Interviewer: How does a minibinder grip a site that combines an exposed strand edge, greasy patches and charges of both signs? The target is 3-hydroxylacyl-ACP dehydratase from Gammaproteobacteria.

Target: MLKDREALCALIPHAGDMCLIERVAEWDDKRIRCLSNTHLDPRHPLRRAGRLHAVHGIEYAAQAAALHGALLTGHRRNTPAATPGRLVAVRDVVFSAVRLDELAQTLVIEAERLIASGEGVIYRFSVGAGGRELLHGRLSVLGGSPPA

Starting binder: MSKKFKKFKLDLEIYEEDGKVFVLFTLEDEDGKTYYSEEELDEDYEIEEVIKDVEDLLDFLSKNSGFKFKF

The two are predicted to dock like this:
């Protein structure tokens, strides 16, 4: 199921080429690990002048966190589908690469939920390829959970 | 000519003030130089557009402030 890109894209508010996650390798109630080769696509919607800047790794992380939230909501069955939250902050984001489109290896996006309250969630994330970290940081999402 | 790419650290915070939505970008390079930029967002902002603004900020800094980014 979650190996099917169409099925996973239906869980987040992005469709078509803006759905950047291709596969969920694993997840549990605290974390998710996602895979993507979309950085290699010359028609990637976030490319500018043929280049995909590493800052867009944040979008990959945001989508992984959104997908994790959707999976948690679906797992709880009787909870109304929450409106996807909005990213309201990133903190301590450190980049070790300039662009993603020159990396032949699959992107590995990891997000771990650190704090959840009735109004928001904080995730720690990393994006890597070929065993190298490209960026890491934290992100904060507001409004994506059912009210407490 | 551009110097080699330096690592940098980014903070981005979106907040509401007086019924308007703003984003504050804080960028710090490896040498500890910091830059700030603030802009107003539409109430229905999309995060990927905000991230494009970070890319624009990096381009601006490369041209105008002595940061050297390879793009």
């Amino acid at each position: 199921m979650l190996k099917d890109r169409e099925a996973l894209c239906a869980l987040i508010p992005h469709a078509g080429d803006m759905c950047l996650i291709e596969r969920v390798a694993e997840w549990d109630d605290k974390r998710i690990r996602c895979l993507s080769n979309t950085h290699l696509d010359p028609r990637h919607p976030l490319r500018r002048a043929g280049r995909l800047h590493a800052v867009h790794g944040i979008e990959y992380a945001a989508q992984a966190a959104a997908l994790h939230g959707a999976l948690l909501t679906g797992h709880r069955r009787n909870t109304p589908a929450a409106t996807p939250g909005r990213l309201v902050a990133v903190r301590d984001v450190v980049f070790s690469a300039v662009r993603l489109d020159e990396l032949a290896q699959t992107l590995v996006i990891e997000a771990e939920r650190l704090i959840a309250s009735g109004e928001g969630v904080i995730y720690r994330f990393s994006v890597g390829a070929g065993g190298r970290e490209l960026l890491h940081g934290r992100l904060s999402v507001l409004g994506g959970s059912p009210p407490a | 000519m551009s110097k080699k790419f330096k690592k940098f650290k980014l903070d981005l915070e979106i907040y509401e003030e007086d019924g308007k939505v703003f984003v504050l970008f804080t960028l710090e390079d490896e040498d500890g130089k910091t830059y700030y930029s603030e802009e107003e967002l539409d109430e229905d902002y999309e995060i990927e557009e905000v991230i494009k603004d970070v890319e624009d900020l990096l381009d601006f800094l490369s041209k105008n402030s002595g940061f050297k980014f390879k793009f």

Designer: It starts with one strand paired against that edge and a helix lying alongside. All structures and binding effects here come from computation, not measurement.

Interviewer: Take binder replacements L to I at position 10, D to E at 11, E to F at 55 and L to F at 58.

Designer: L10 and D11 hold the target strand, E55 salt-bridges target R48, and L58 grazes the surface. Predicted affinity falls steeply. No reliable pose emerges, so the culprit is unclear.

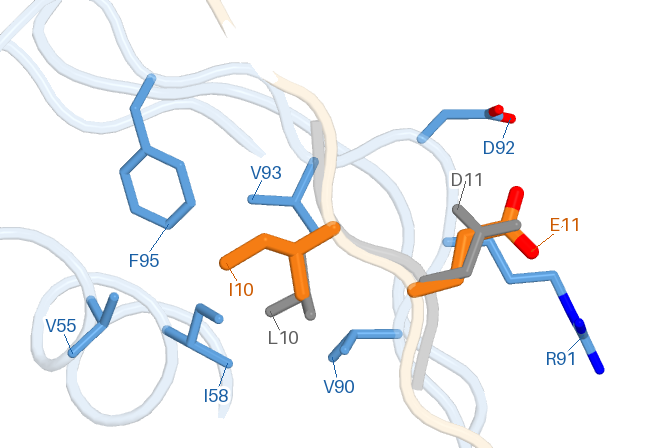
L to I at position 10 and D to E at 11 near target D92 and F95, with old side chains gray, new ones orange and target residues blue. These views use one predicted model apiece and draw its polar contacts as dashes; the text counts only contacts that most of the models share.

Interviewer: F to L at position 5, L to I at 12, I to L at 47 and E to K at 48?

Designer: The originals touch target V98, V90, L87 and M18/L46, respectively. This mutant is predicted to improve binding and becomes the incumbent, the base for further replacements. L47 adds contact with target E59, and K48 may relieve repulsion from that acid.

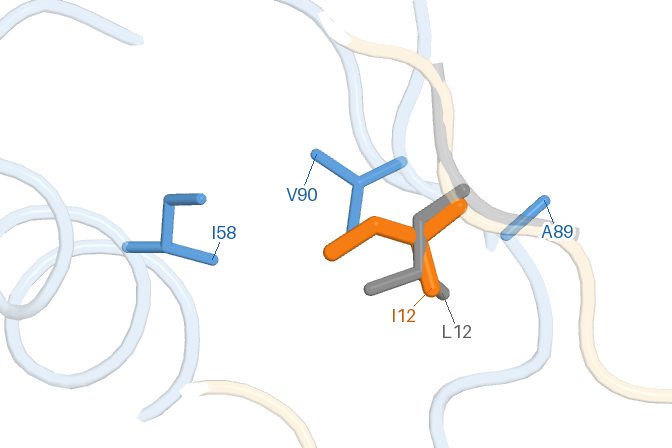
L to I at position 12, beside target I58, A89 and V90.

Interviewer: K to R at position 9, D to F at 11, E to T at 43 and L to M at 47?

Designer: K9 and D11 engage target D92, E43 brushes target R86, and L47 meets target E59 and L87. The set is predicted to be severely damaging, leaving no dependable pose to interpret.

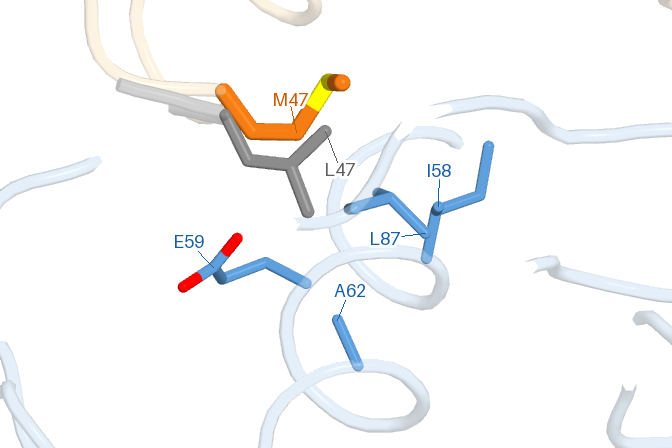
L to M at position 47, beside target E59 and L87.

Interviewer: E to K at position 55 alone?

Designer: E55 pairs with target R48 and hydrogen-bonds target H56. Predicted affinity falls sharply. Docking becomes uncertain, plausibly because repulsion replaces a salt bridge.

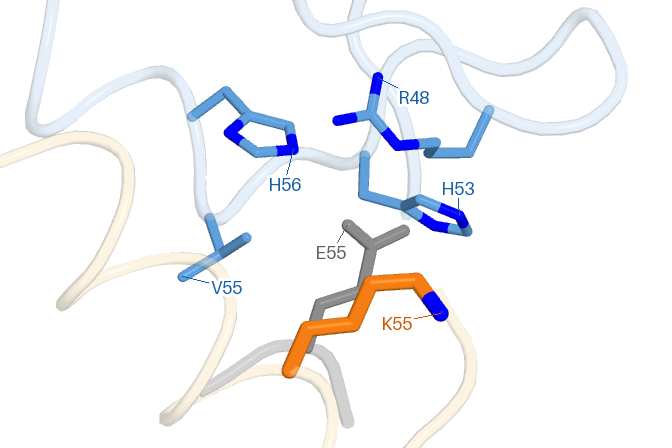
E to K at position 55, beside target R48 and H56.

Interviewer: F to D at position 8, K to R at 9, L to H at 47 and F to W at 71?

Designer: Their partners include target F95, D92, L87 and V98, respectively. This is predicted to destabilize the complex greatly. No convincing pose remains, perhaps because two hydrophobic contacts turn polar.

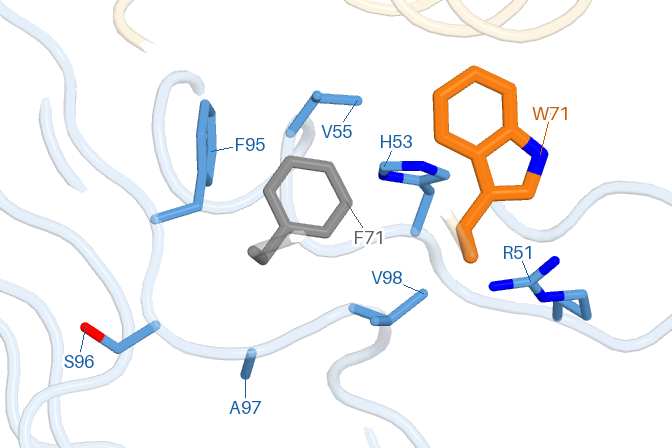
F to W at position 71, overlaid on the earlier pose near target H53 and V98.

Interviewer: K to E at position 48 and K to D at 52?

Designer: K48 rests on target M18 and L46, while K52's backbone bonds to target R48. The pair is expected to reduce affinity. Those contacts persist, but an acid again neighbors target E59, suggesting repulsion.

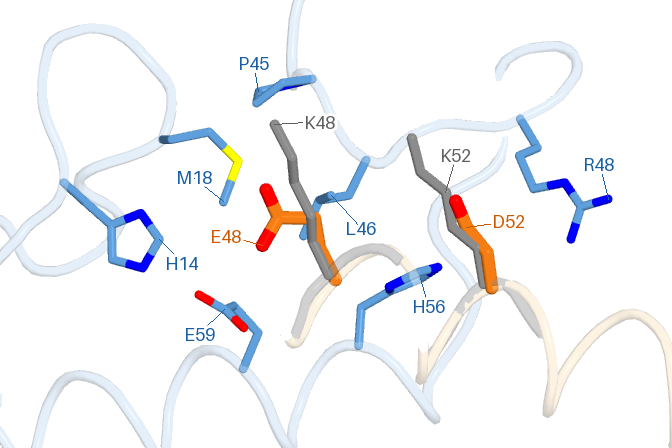
K to E at position 48 and K to D at 52, near target L46, R48 and E59.

Interviewer: E to L at position 13, I to L at 14, K to D at 48 and D to L at 56?

Designer: E13 skims the target strand, I14 holds target V88, K48 covers target M18, and D56 salt-bridges target R48. Predicted affinity falls. Possible causes include D48 approaching target E59 and L56 giving up the salt bridge.

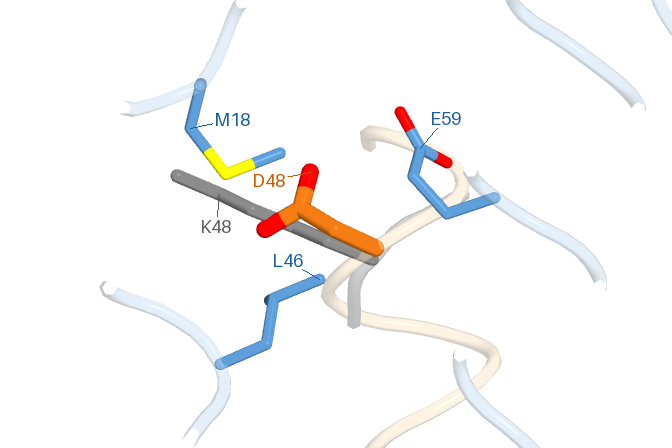
K to D at position 48, beside target M18, L46 and E59.

Interviewer: I to H at position 12 and I to M at 14?

Designer: These isoleucines pack and pair backbones with target V90 and V88. Replacing them is predicted to impair binding badly. There is no trustworthy pose; branched hydrophobic residues may better support this strand.

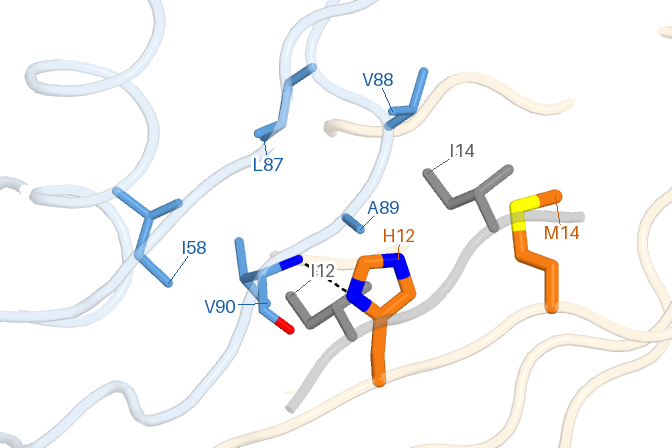
I to H at position 12 and I to M at 14, near target V88 and V90.

Interviewer: K to R at position 48 and I to L at 51?

Designer: K48 touches target M18 and L46; I51 nestles among target V55, H56, I58 and E59. Predicted affinity rises, giving a new incumbent. Binder L47 now reaches target I58 and binder E13 salt-bridges target R91, suggesting better seating.

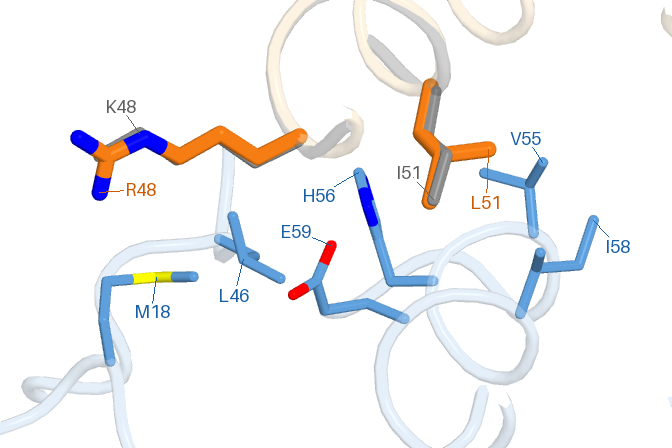
K to R at position 48 and I to L at 51, near target M18, I58 and E59.

Interviewer: L to T at position 5, I to E at 12, I to V at 14 and R to Q at 48?

Designer: L5 hardly engages, the isoleucines pair with the target strand, and binder R48 meets target M18 and L46. This is expected to reduce affinity greatly. Backbone pairing survives, but V14 loses packing against target V88, and a charge against target V90 is probably costly.

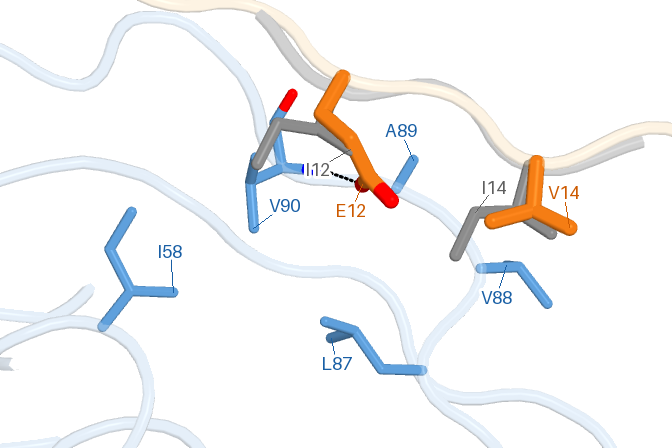
I to E at position 12 and I to V at 14, near target V88 and V90.

Interviewer: S to K at position 2, Y to F at 45, E to L at 55 and F to A at 71?

Designer: S2 has no lasting partner; the others engage target L87, R48 and V98, respectively. The set is predicted to be tolerated, without gain, so the incumbent stays. L55 lies against target R48, H53 and V55, perhaps offsetting the lost contacts.

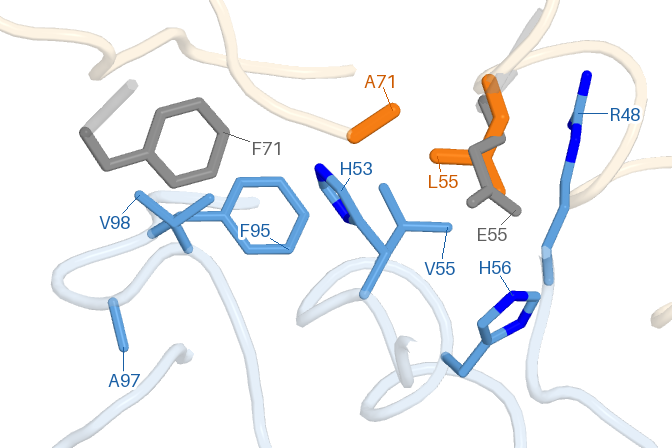
E to L at position 55 and F to A at 71, near target R48, H53 and V98.

Interviewer: L to I at position 27?

Designer: L27, on the binder's second strand, has no persistent target contact. The replacement is predicted to be advantageous and is kept. I27 has none either, so contacts don't explain it.

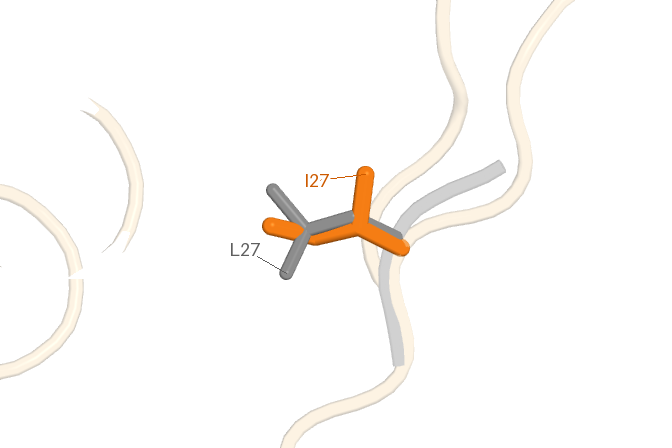
L to I at position 27, with no target residue close enough to draw.

Interviewer: F to L at position 8, R to Y at 48, K to S at 52 and E to L at 55?

Designer: F8 touches target F95, binder R48 touches target M18, and K52 and E55 engage target R48. Predicted affinity falls. L8 scarcely reaches target F95 and L55 cannot form a salt bridge; either could matter.

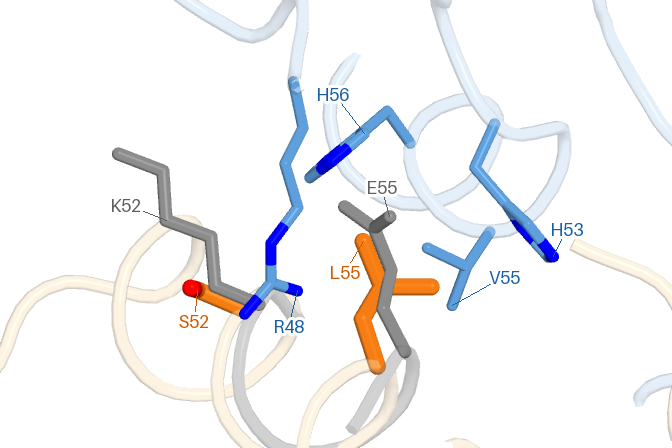
E to L at position 55 and K to S at 52, near target R48 and H53.

Interviewer: E to D at position 55 and D to M at 56?

Designer: Both acids salt-bridge target R48. The mutant is predicted to destabilize the complex severely. D55 keeps its bridge and adds one to target R51, but M56 only packs. Binder K52 and L10 each lose a backbone hydrogen bond, suggesting a shifted fit.

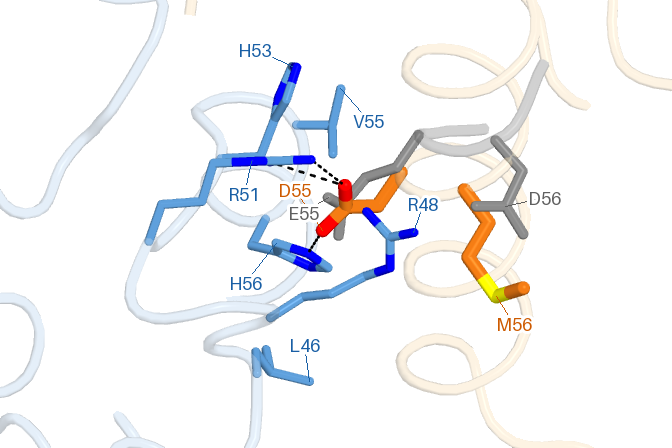
E to D at position 55 and D to M at 56, near target R48 and R51.

Interviewer: E to R at position 17, E to Y at 39, K to S at 52 and F to Y at 60?

Designer: Only K52 consistently meets the target, at its R48. These are expected to enhance affinity, and all join the incumbent. S52 retains the backbone hydrogen bond, but no new contact explains the gain.

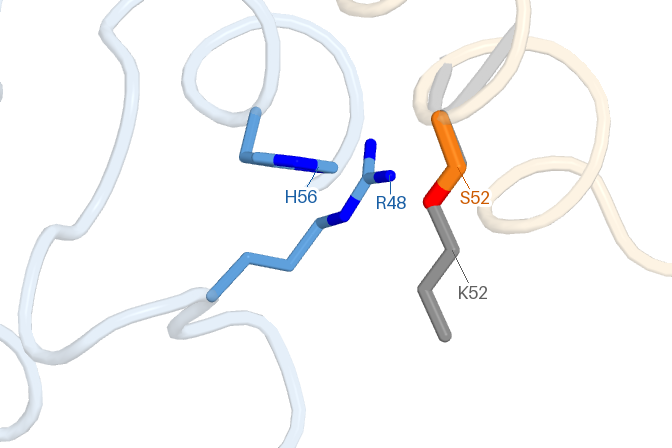
K to S at position 52, beside target R48 and H56.

Interviewer: S to K at position 2 and F to A at 71?

Designer: S2 is unengaged, whereas F71 covers target H53, F95, A97 and V98. This is predicted to impair binding. A71 merely grazes target V98, so lost packing is the likely cause, although both replacements were tolerated earlier in different company.

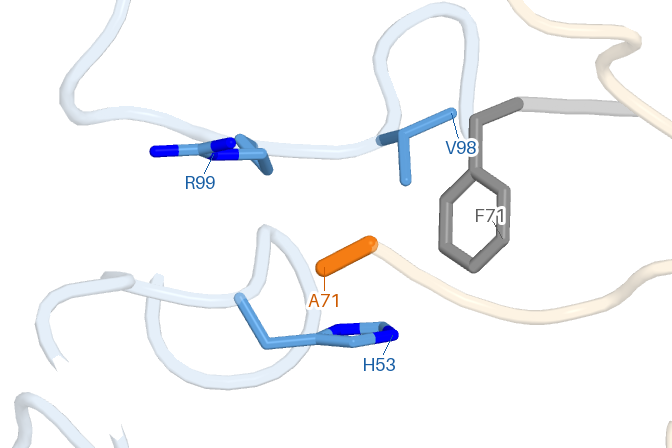
F to A at position 71 near target H53 and V98, with the old binder overlaid on the new pose.

Interviewer: L to A at position 51?

Designer: L51 contacts target V55, H56, I58 and E59. Predicted affinity falls. Alanine reaches only the first, presumably leaving a gap.

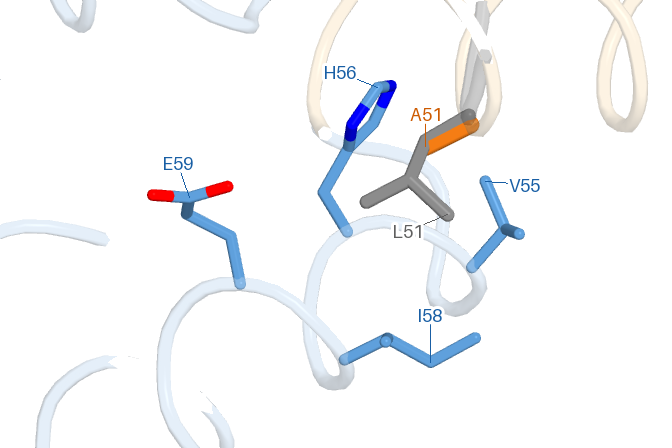
L to A at position 51, among target V55, H56, I58 and E59.

Interviewer: L to K at position 51 and D to E at 56?

Designer: L51 fills that same patch, and D56 pairs with target R48. The combination is predicted to be highly damaging. No clear pose results; burying lysine's charge is a plausible reason.

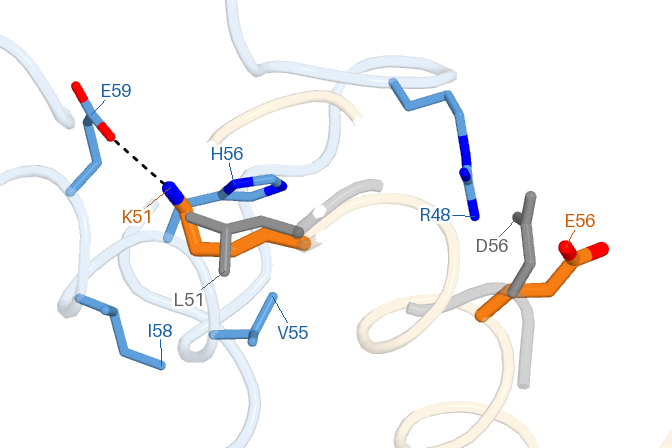
L to K at position 51 and D to E at 56, near target R48 and I58.

Interviewer: D to G at position 18, E to Q at 40, F to W at 69 and F to A at 71?

Designer: Only F71 steadily touches the target, around its F95 and V98. This is expected to reduce affinity. W69 takes over target H53, F95 and V98, apparently without fully compensating, though the other replacements may contribute.

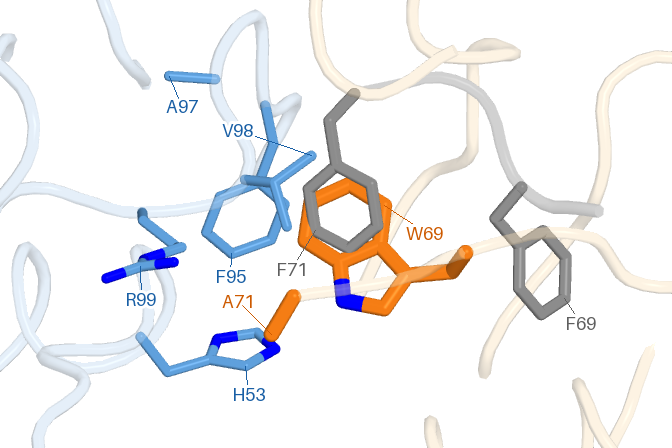
F to A at position 71 and F to W at 69 near target F95 and V98, with the old binder overlaid on the new pose.

Interviewer: Which design is best overall?

Designer: The incumbent, carrying L5, I12, R17, I27, Y39, L47, R48, L51, S52 and Y60. Its predicted binding is far better than the starting binder's.

Final binder: MSKKLKKFKLDIEIYERDGKVFVLFTIEDEDGKTYYSEYELDEDYELREVLSDVEDLLDYLSKNSGFKFKF

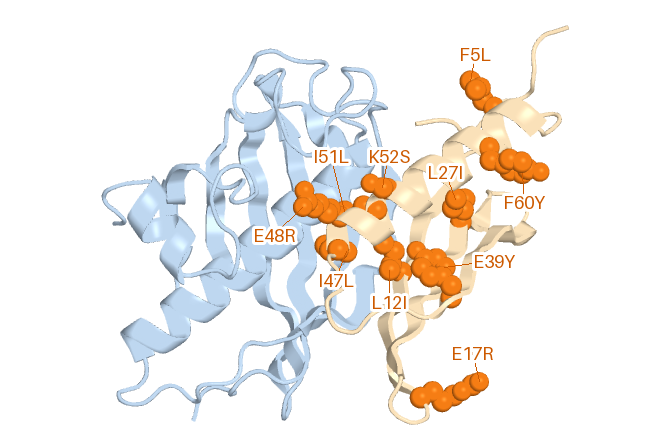
The final complex, with target pale blue, binder pale orange and side chains differing from the start as orange spheres.

Interviewer: So what does this target want?

Designer: The predictions favor a paired binder strand with branched hydrophobic residues at 12 and 14 against target V90 and V88, plus binder F8, L10 and F71 around target F95. On the binder helix, they favor leucines at 47 and 51, a positive residue at 48 near target E59, and glutamate at 55 with aspartate at 56 facing target R48, though leucine at 55 is tolerated in one combination.

They disfavor acids at binder position 48, lysine at 55, small or charged residues at 51, polar residues at 12 and, usually, trimming 71. Most of these preferences come from grouped replacements, so individual contributions remain inferences.